# Tracing substitutions in a minibinder against a diatom cystatin domain

The binder covered a surface of the *Pseudo-nitzschia* cystatin domain-containing protein made up of its N-terminal segment, the edge of a helix, and neighbouring strands and loops. All structures and outcomes here were computed, not measured in an assay.

Target sequence: MVITGGHSESKRVIPPQIQELANRIKPQLDERYGGGDDDDGDAGQGNSSNNFGGVVYEVLEYRQQVVAGMVYHFKIRFGEAVDDCLHVKVFQPLPHTGEGPTIMAHQRATLQDPLKIL

Starting binder, 92 residues: GPSLSAAEEAAYVKIFMKMIAKTVLTYVKLVAKNGGKPSDKLLEKALDKHYDKYAKKFKAEGLPVPSKKAVLDMLLMIVEDPDLVKYFLAMN

The predicted pose of the binder on its target:
């Protein structure tokens, strides 16, 4: 059964539960963008030139789509630079799976980039 | 967890989304009676009016029964989104 037409427009008012869901997928983003195994004591930064892993991790924008579960597209700021931004596609299955949300796609972006459907 | 067949998954999705649609309708009515003021307690009340009926439907089809908490968690994502509220109201 295909469920279509349950698309929302992008929203810039972020309910607490939406930020909370984005927080749950952060460990998966940490694996992709987060700190390496550098031995300098503050290994929160990943490879070289990104600010991911600092204190900033804020959903700026999101949209939802009803499927056999829920698909979310997030615009997330993780630093002060204009390109300290990610677009992330997340799938939350229905409860019968017992599974939490997982990242389906991600892309580095700028604050000015409109939220992309990945 | 146990995997469902394609037919079982389709039945699960249909029952689940029907439960959501009925709950959203009841919730909107309760909010209207509450002077247009939404609350998580009204959403819980709306789900309480439907949950047992749909839990029985899941059981009758031999499907796993989602917990009330799991259903409520999804409803919380939906009711803050006017586009999704409209979608589920139309499903009724």
């Amino acid at each position: 059964m295909v469920i279509t037409g349950g698309h929302s427009e992008s929203k810039r008012v972020i309910p607490p539960q939406i930020q909370e869901l984005a927080n749950r997928i952060k460990p998966q983003l940490d694996e992709r963008y987060g700190g390496g195994d550098d031995d300098d004591g503050d290994a929160g930064q990943g490879n070289s030139s990104n600010n991911f892993g600092g204190v900033v991790y804020e959903v700026l924008e999101y949209r939802q789509q009803v499927v056999a579960g829920m698909v979310y597209h997030f615009k997330i700021r993780f630093g002060e630079a204009v390109d300290d931004c990610l677009h992330v596609k997340v799938f939350q299955p229905l409860p019968h799976t017992g599974e939490g949300p997982t990242i389906m796609a991600h892309q580095r972006a700028t604050l000015q980039d409109p939220l992309k459907i990945l | 967890g146990p995997s469902l067949s394609a037919a079982e998954e389709a039945a699960y999705v249909k029952i689940f989304m029907k439960m959501i649609a009925k709950t959203v309708l009841t919730y909107v009515k309760l909010v209207a009676k509450n002077g247009g003021k939404p609350s998580d307690k009204l959403l819980e009340k709306a789900l309480d009016k439907h949950y047992d009926k749909y839990a029985k439907k899941f059981k009758a089809e031999g499907l796993p029964v989602p917990s009330k908490k799991a259903v409520l968690d999804m409803l919380l994502m939906i009711v803050e989104d006017p586009d999704l509220v409209k979608y589920f109201l139309a499903m009724n």

The binder's first helix lay against target V66, A68 and L94 to H96. Its third helix reached from target P95 to Q17, I18 and L21, and its fourth covered target V66 and the N-terminal segment. Each trial was built on and compared with the reference, the best design so far, which was initially the starting binder.

## 1. F16L/P64Y

Binder F16 rested on target L94 and P95, while P64, in a binder loop, grazed target H96. The pair was predicted to be strongly destabilizing for binding. No reliable pose emerged; losing the aromatic ring may have mattered, but the substitutions were not tested separately.

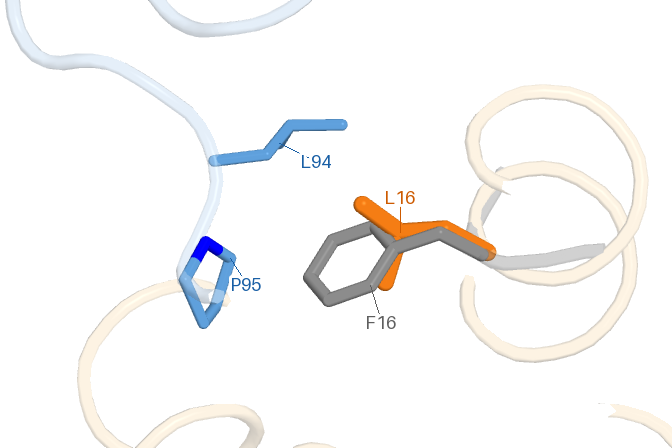
F16L laid onto the reference pose near target L94 and P95, with the old side chain gray, the new one orange and target residues blue. Here and below, any dashes link polar atoms that lie close in one sampled model; the text counts only contacts that most of the models share.

## 2. F88M

F88, in the binder's fourth helix, sat against target V66. The computed verdict on methionine was detrimental. M88 still touched that valine, suggesting that a flexible chain covered it less well than a flat ring.

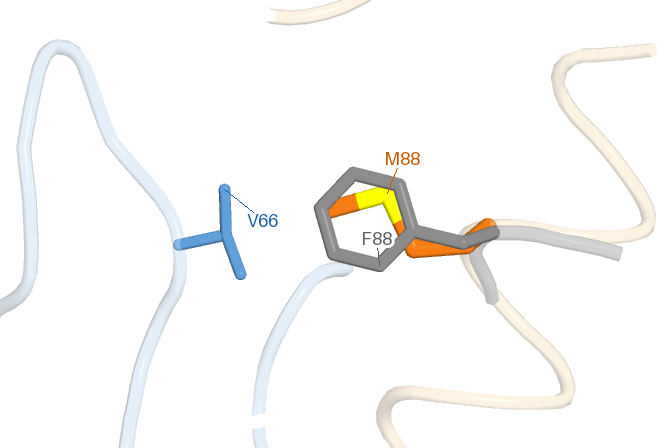
F88M beside target V66.

## 3. P66K/M74K

Binder P66 touched target P95, and binder M74 touched target L94. Predicted binding worsened sharply. The binder could not be placed with confidence, plausibly because one or both lysines brought charge onto a nonpolar patch.

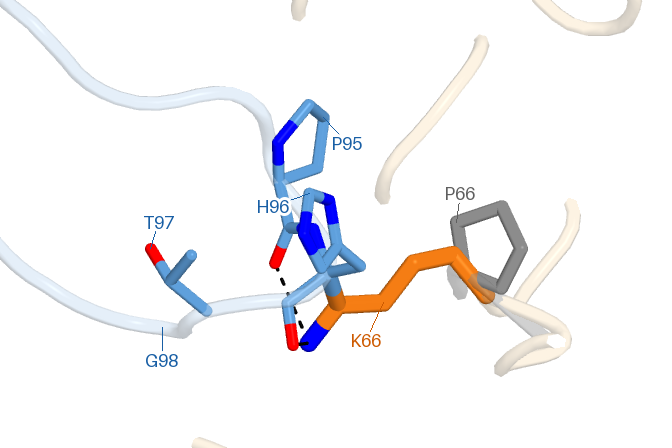
P66K near target P95, H96, T97 and G98.

## 4. V13L

V13, in the binder's first helix, met target A68. Leucine was modelled as destabilizing for binding. It reached target I3 as well, and binder G1 gained a backbone hydrogen bond to target T97, but binder M17 lost target L94. The longer side chain may have disturbed nearby packing.

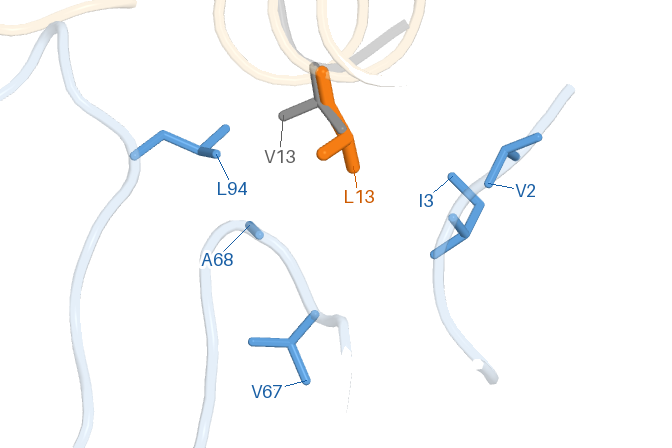
V13L among target I3, V67, A68 and L94.

## 5. F16I/F88W

Binder F16 covered target L94 and P95, and binder F88 covered target V66. The prediction for this pair was severely detrimental. It left no dependable pose. Isoleucine may have offered too little surface, or tryptophan too much bulk.

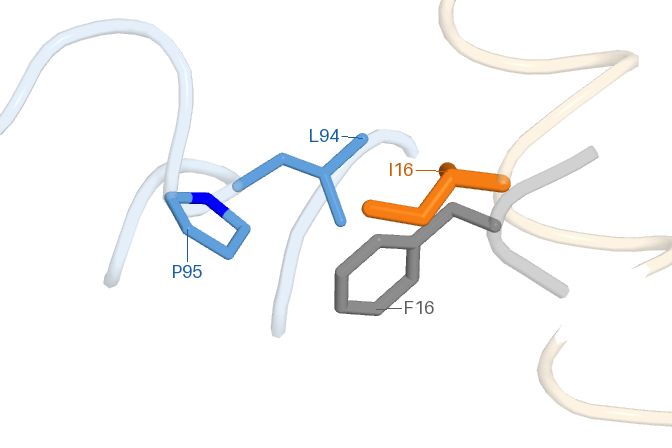
F16I beside target L94 and P95.

## 6. A10K

A10, in the binder's first helix, only brushed target M1. Predicted binding held about steady, and the substitution was not kept. K10 found no lasting partner, as might be expected at the rim of an interface.

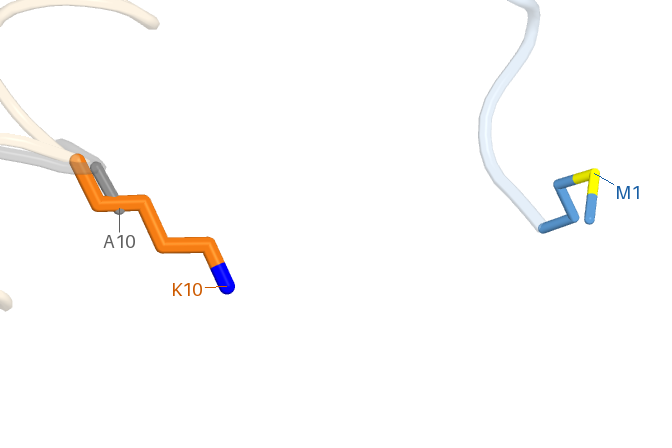
A10K near target M1.

## 7. Y12H

Y12, in the binder's first helix, lay against target L94 and H96 and hydrogen-bonded to the latter's backbone. Histidine was computed to destabilize binding greatly. The pose became uncertain, perhaps because the shorter side chain could not supply both the packing and the hydrogen bond.

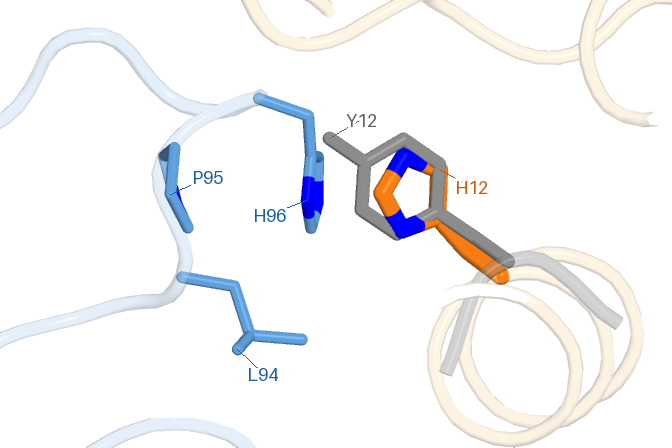
Y12H beside target L94, P95 and H96.

## 8. E9R/L84M

Binder E9 hydrogen-bonded to target H96, while binder L84 nestled among target G6, Q64, V66 and M70. The modelled effect was detrimental. R9 had no stable contact, M84 exchanged target G6 and M70 for S8, and binder L76 lost its backbone hydrogen bond to target Q17. Any of these losses could have contributed.

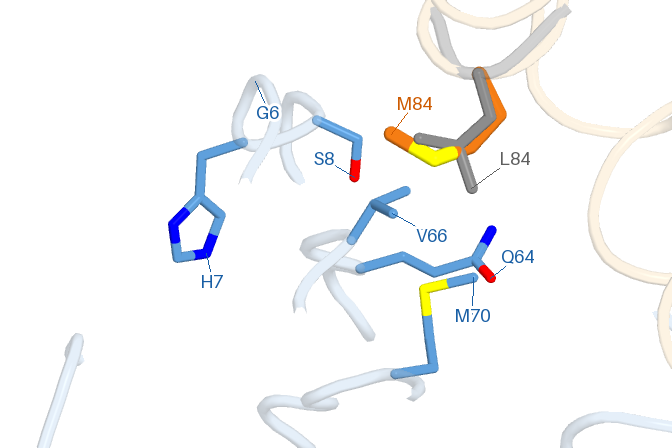
L84M among target G6, S8, Q64, V66 and M70.

## 9. M17H/P66I

Binder M17 reached from the first helix to target I3, V66 and L94; binder P66 met target P95. Computed binding became far worse, with no trustworthy pose. A polar histidine may have suited that greasy cluster poorly, though removing proline could also have loosened the binder's loop.

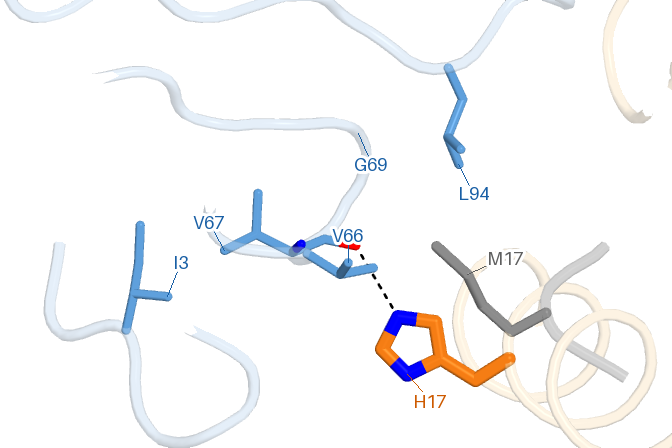
M17H among target I3, V66 and L94.

## 10. V13A/M77F

Binder V13 touched target A68. M77, in the binder's third helix, lay along target Q17, I18 and L21, its backbone hydrogen-bonded to target Q64. The pair was predicted to destabilize binding. Both positions kept their partners and F77 added target Y72, but binder E80 lost target P15. The ring may have shifted the helix end, or alanine may have left a gap.

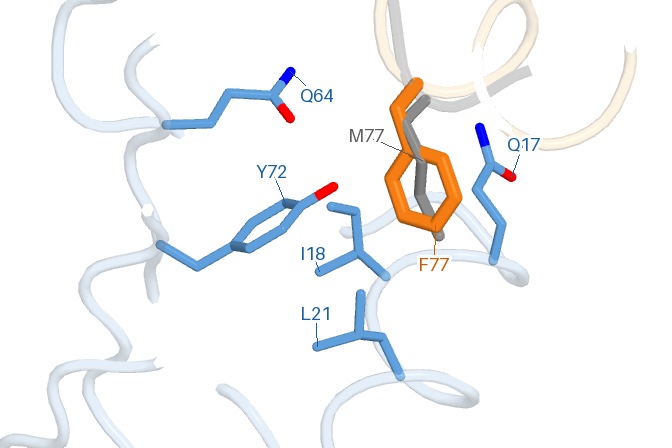
M77F among target Q17, I18, L21, Q64 and Y72.

## 11. F88I

The ring of binder F88 leaned on target V66. Isoleucine was highly detrimental in the prediction and gave no reliable pose. Together with F88M, this suggested that hydrophobicity alone was insufficient here and that shape mattered.

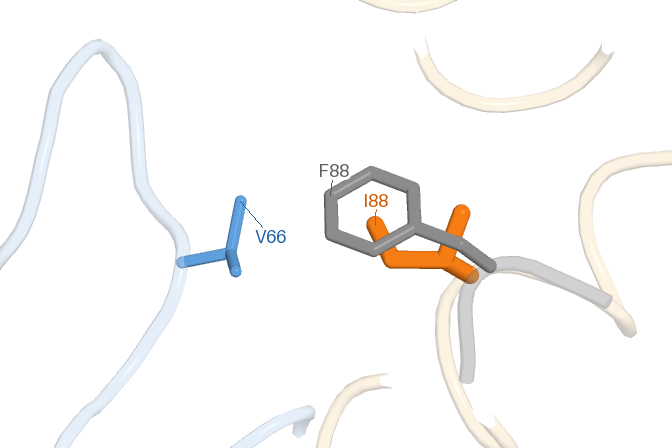
F88I beside target V66.

## 12. V13I/A70I

Binder V13 faced target A68, and A70, in the binder's third helix, faced target P95. Modelled binding worsened greatly. Without a confident placement, crowding by either larger side chain remained only a plausible explanation.

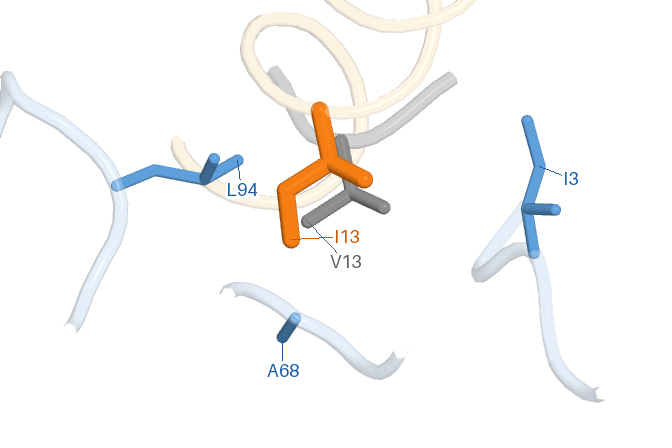
V13I near target I3, A68 and L94.

## 13. M77N

Binder M77 spanned target Q17, I18 and L21, with a backbone hydrogen bond to target Q64. Asparagine was predicted to be strongly destabilizing for binding. N77 hydrogen-bonded to target Q64 and Y72 but gave up the packing against the target helix. Binder L76 and E80 also lost target Q17 and P15, respectively. Polar bonds apparently could not replace the long nonpolar side chain.

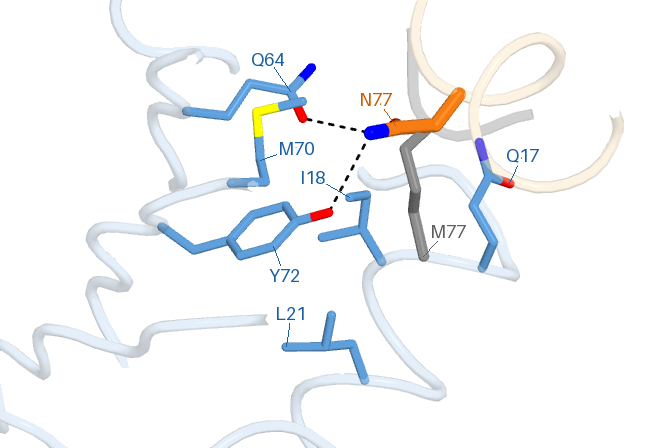
M77N among target Q17, I18, L21, Q64 and Y72.

## 14. V13T/F16Y

Binder V13 contacted target A68, and binder F16 contacted target L94 and P95. The computed effect was inconsequential, so the reference stayed. Y16 kept both partners, while T13 kept its own and added target L94. Both substitutions roughly preserved shape, which probably explained the tolerance.

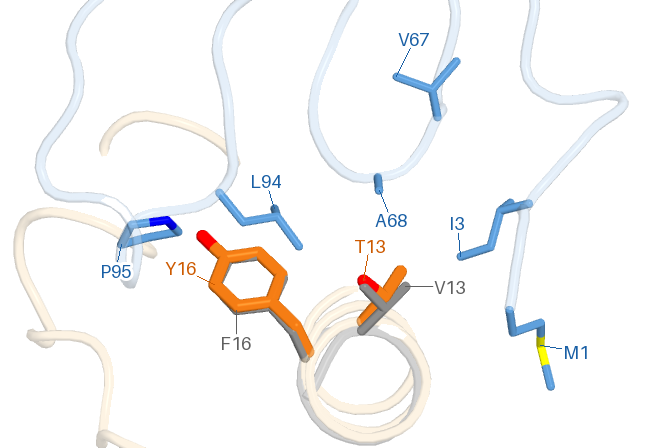
V13T/F16Y near target A68, L94 and P95.

## 15. M17V/P64Q

Binder M17 bridged target I3, V66 and L94, while binder P64 skimmed target H96. Predicted binding fell steeply, and no pose was dependable. Valine is shorter than methionine and less suited to a helix, although the lost proline could also have been responsible.

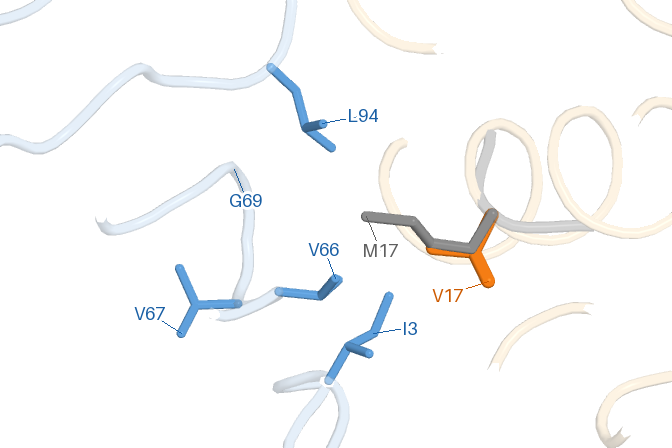
M17V among target I3, V66 and L94.

## 16. E80Y

E80, in the loop between the binder's third and fourth helices, touched target P15. Tyrosine was predicted to stabilize binding, and this variant became the reference. Y80 lay against target P15 and Q17, while binder L76 gained packing against target Q17 and binder M77 against target Y72. The ring probably offered the proline a broader nonpolar face than glutamate had.

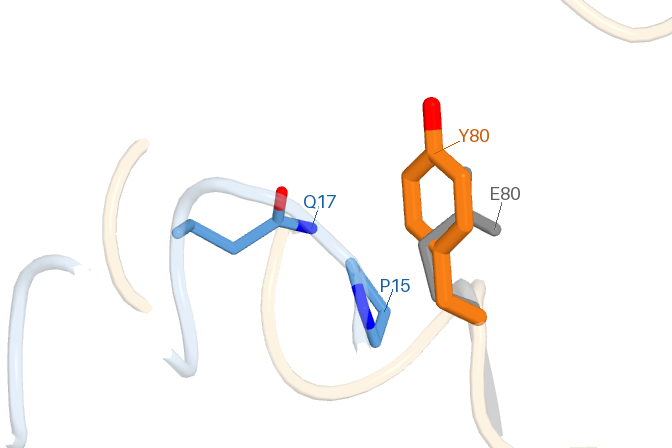
E80Y beside target P15 and Q17.

## 17. P66R

In the reference carrying E80Y, binder P66 rested on target P95. The computed verdict on arginine was severely detrimental. R66 touched target P95 and H96 and hydrogen-bonded to the P95 backbone, and binder M77 picked up target L21. However, binder E9 lost its hydrogen bond to target H96, and binder Y87 lost target I3. Proline's compact rigidity may have been worth more than the added contacts.

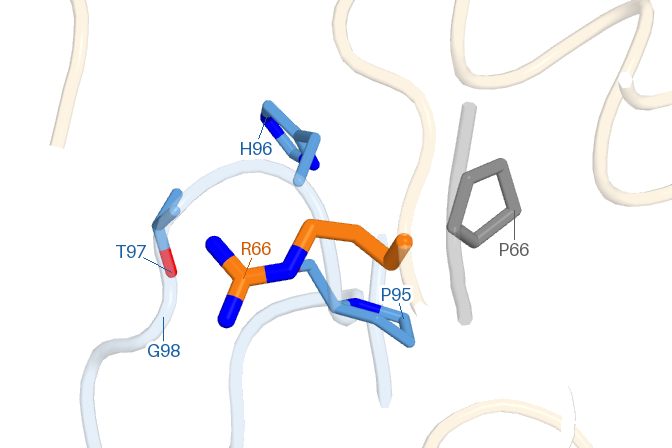
P66R near target P95, H96, T97 and G98.

## 18. M17F/H50N

Binder M17 touched target V66 and L94 in the reference; H50, in the binder's second helix, had no persistent target contact. Predicted binding improved, and both substitutions were kept. F17 retained the same partners, and N50 made no lasting contact. Binder M77 gained target L21 and binder I78 gained target M70, while binder L84 lost target V66. Phenylalanine may have filled the hydrophobic site better, but an indirect effect of H50N could not be excluded.

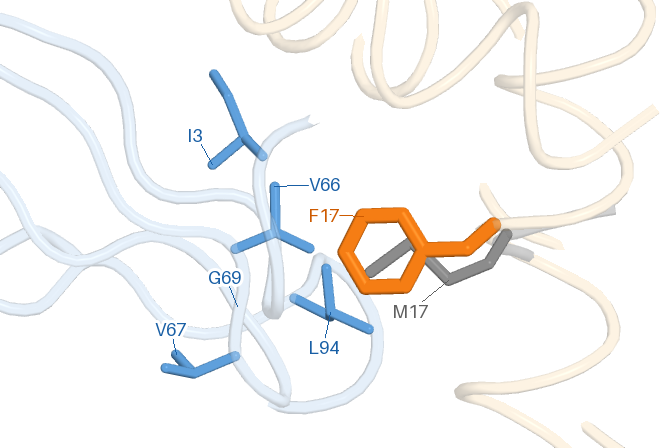
M17F among target I3, V66 and L94.

## What the predictions favored

The best design carried M17F/H50N/E80Y. It had a confidently modelled interface and was predicted to bind far better than the starting binder.

Final sequence: GPSLSAAEEAAYVKIFFKMIAKTVLTYVKLVAKNGGKPSDKLLEKALDKNYDKYAKKFKAEGLPVPSKKAVLDMLLMIVYDPDLVKYFLAMN

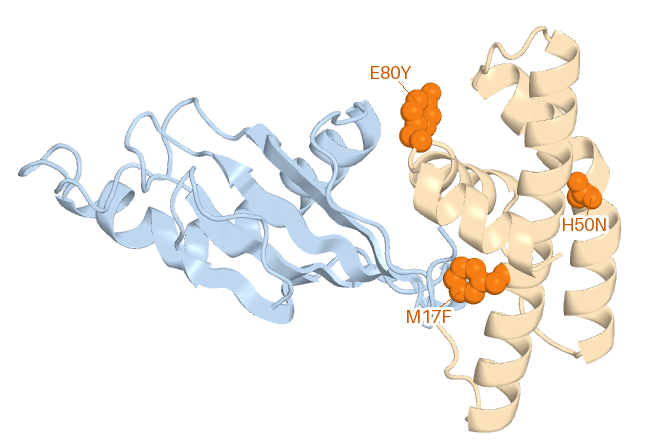
The whole final complex, with the target pale blue, the binder pale orange and the M17F/H50N/E80Y side chains as orange spheres.

The predictions favored aromatic rings over the target's nonpolar patches: binder Y12 and F16 on target L94 to H96, binder F17 between target V66 and L94, binder F88 on target V66, and binder Y80 on target P15 and Q17. They also favored a long nonpolar side chain at binder position 77, proline at 66 and a valine-sized residue at 13. Threonine at 13 and tyrosine at 16 were tolerated together.

Polar contacts flanked this packing. Binder E9 hydrogen-bonded to target H96, and binder D81 and D83 formed salt bridges with target K11, though neither aspartate was varied.

The clearest things to avoid in the binder were histidine at 12, leucine at 13, arginine at 66, asparagine at 77, and methionine or isoleucine at 88. Evidence against smaller side chains at 16, histidine or valine at 17, bulk at 70 and charge at 74 was less certain, because it came only from paired substitutions. In general, the predictions favored extending nonpolar packing while preserving the hydrogen bonds already in place.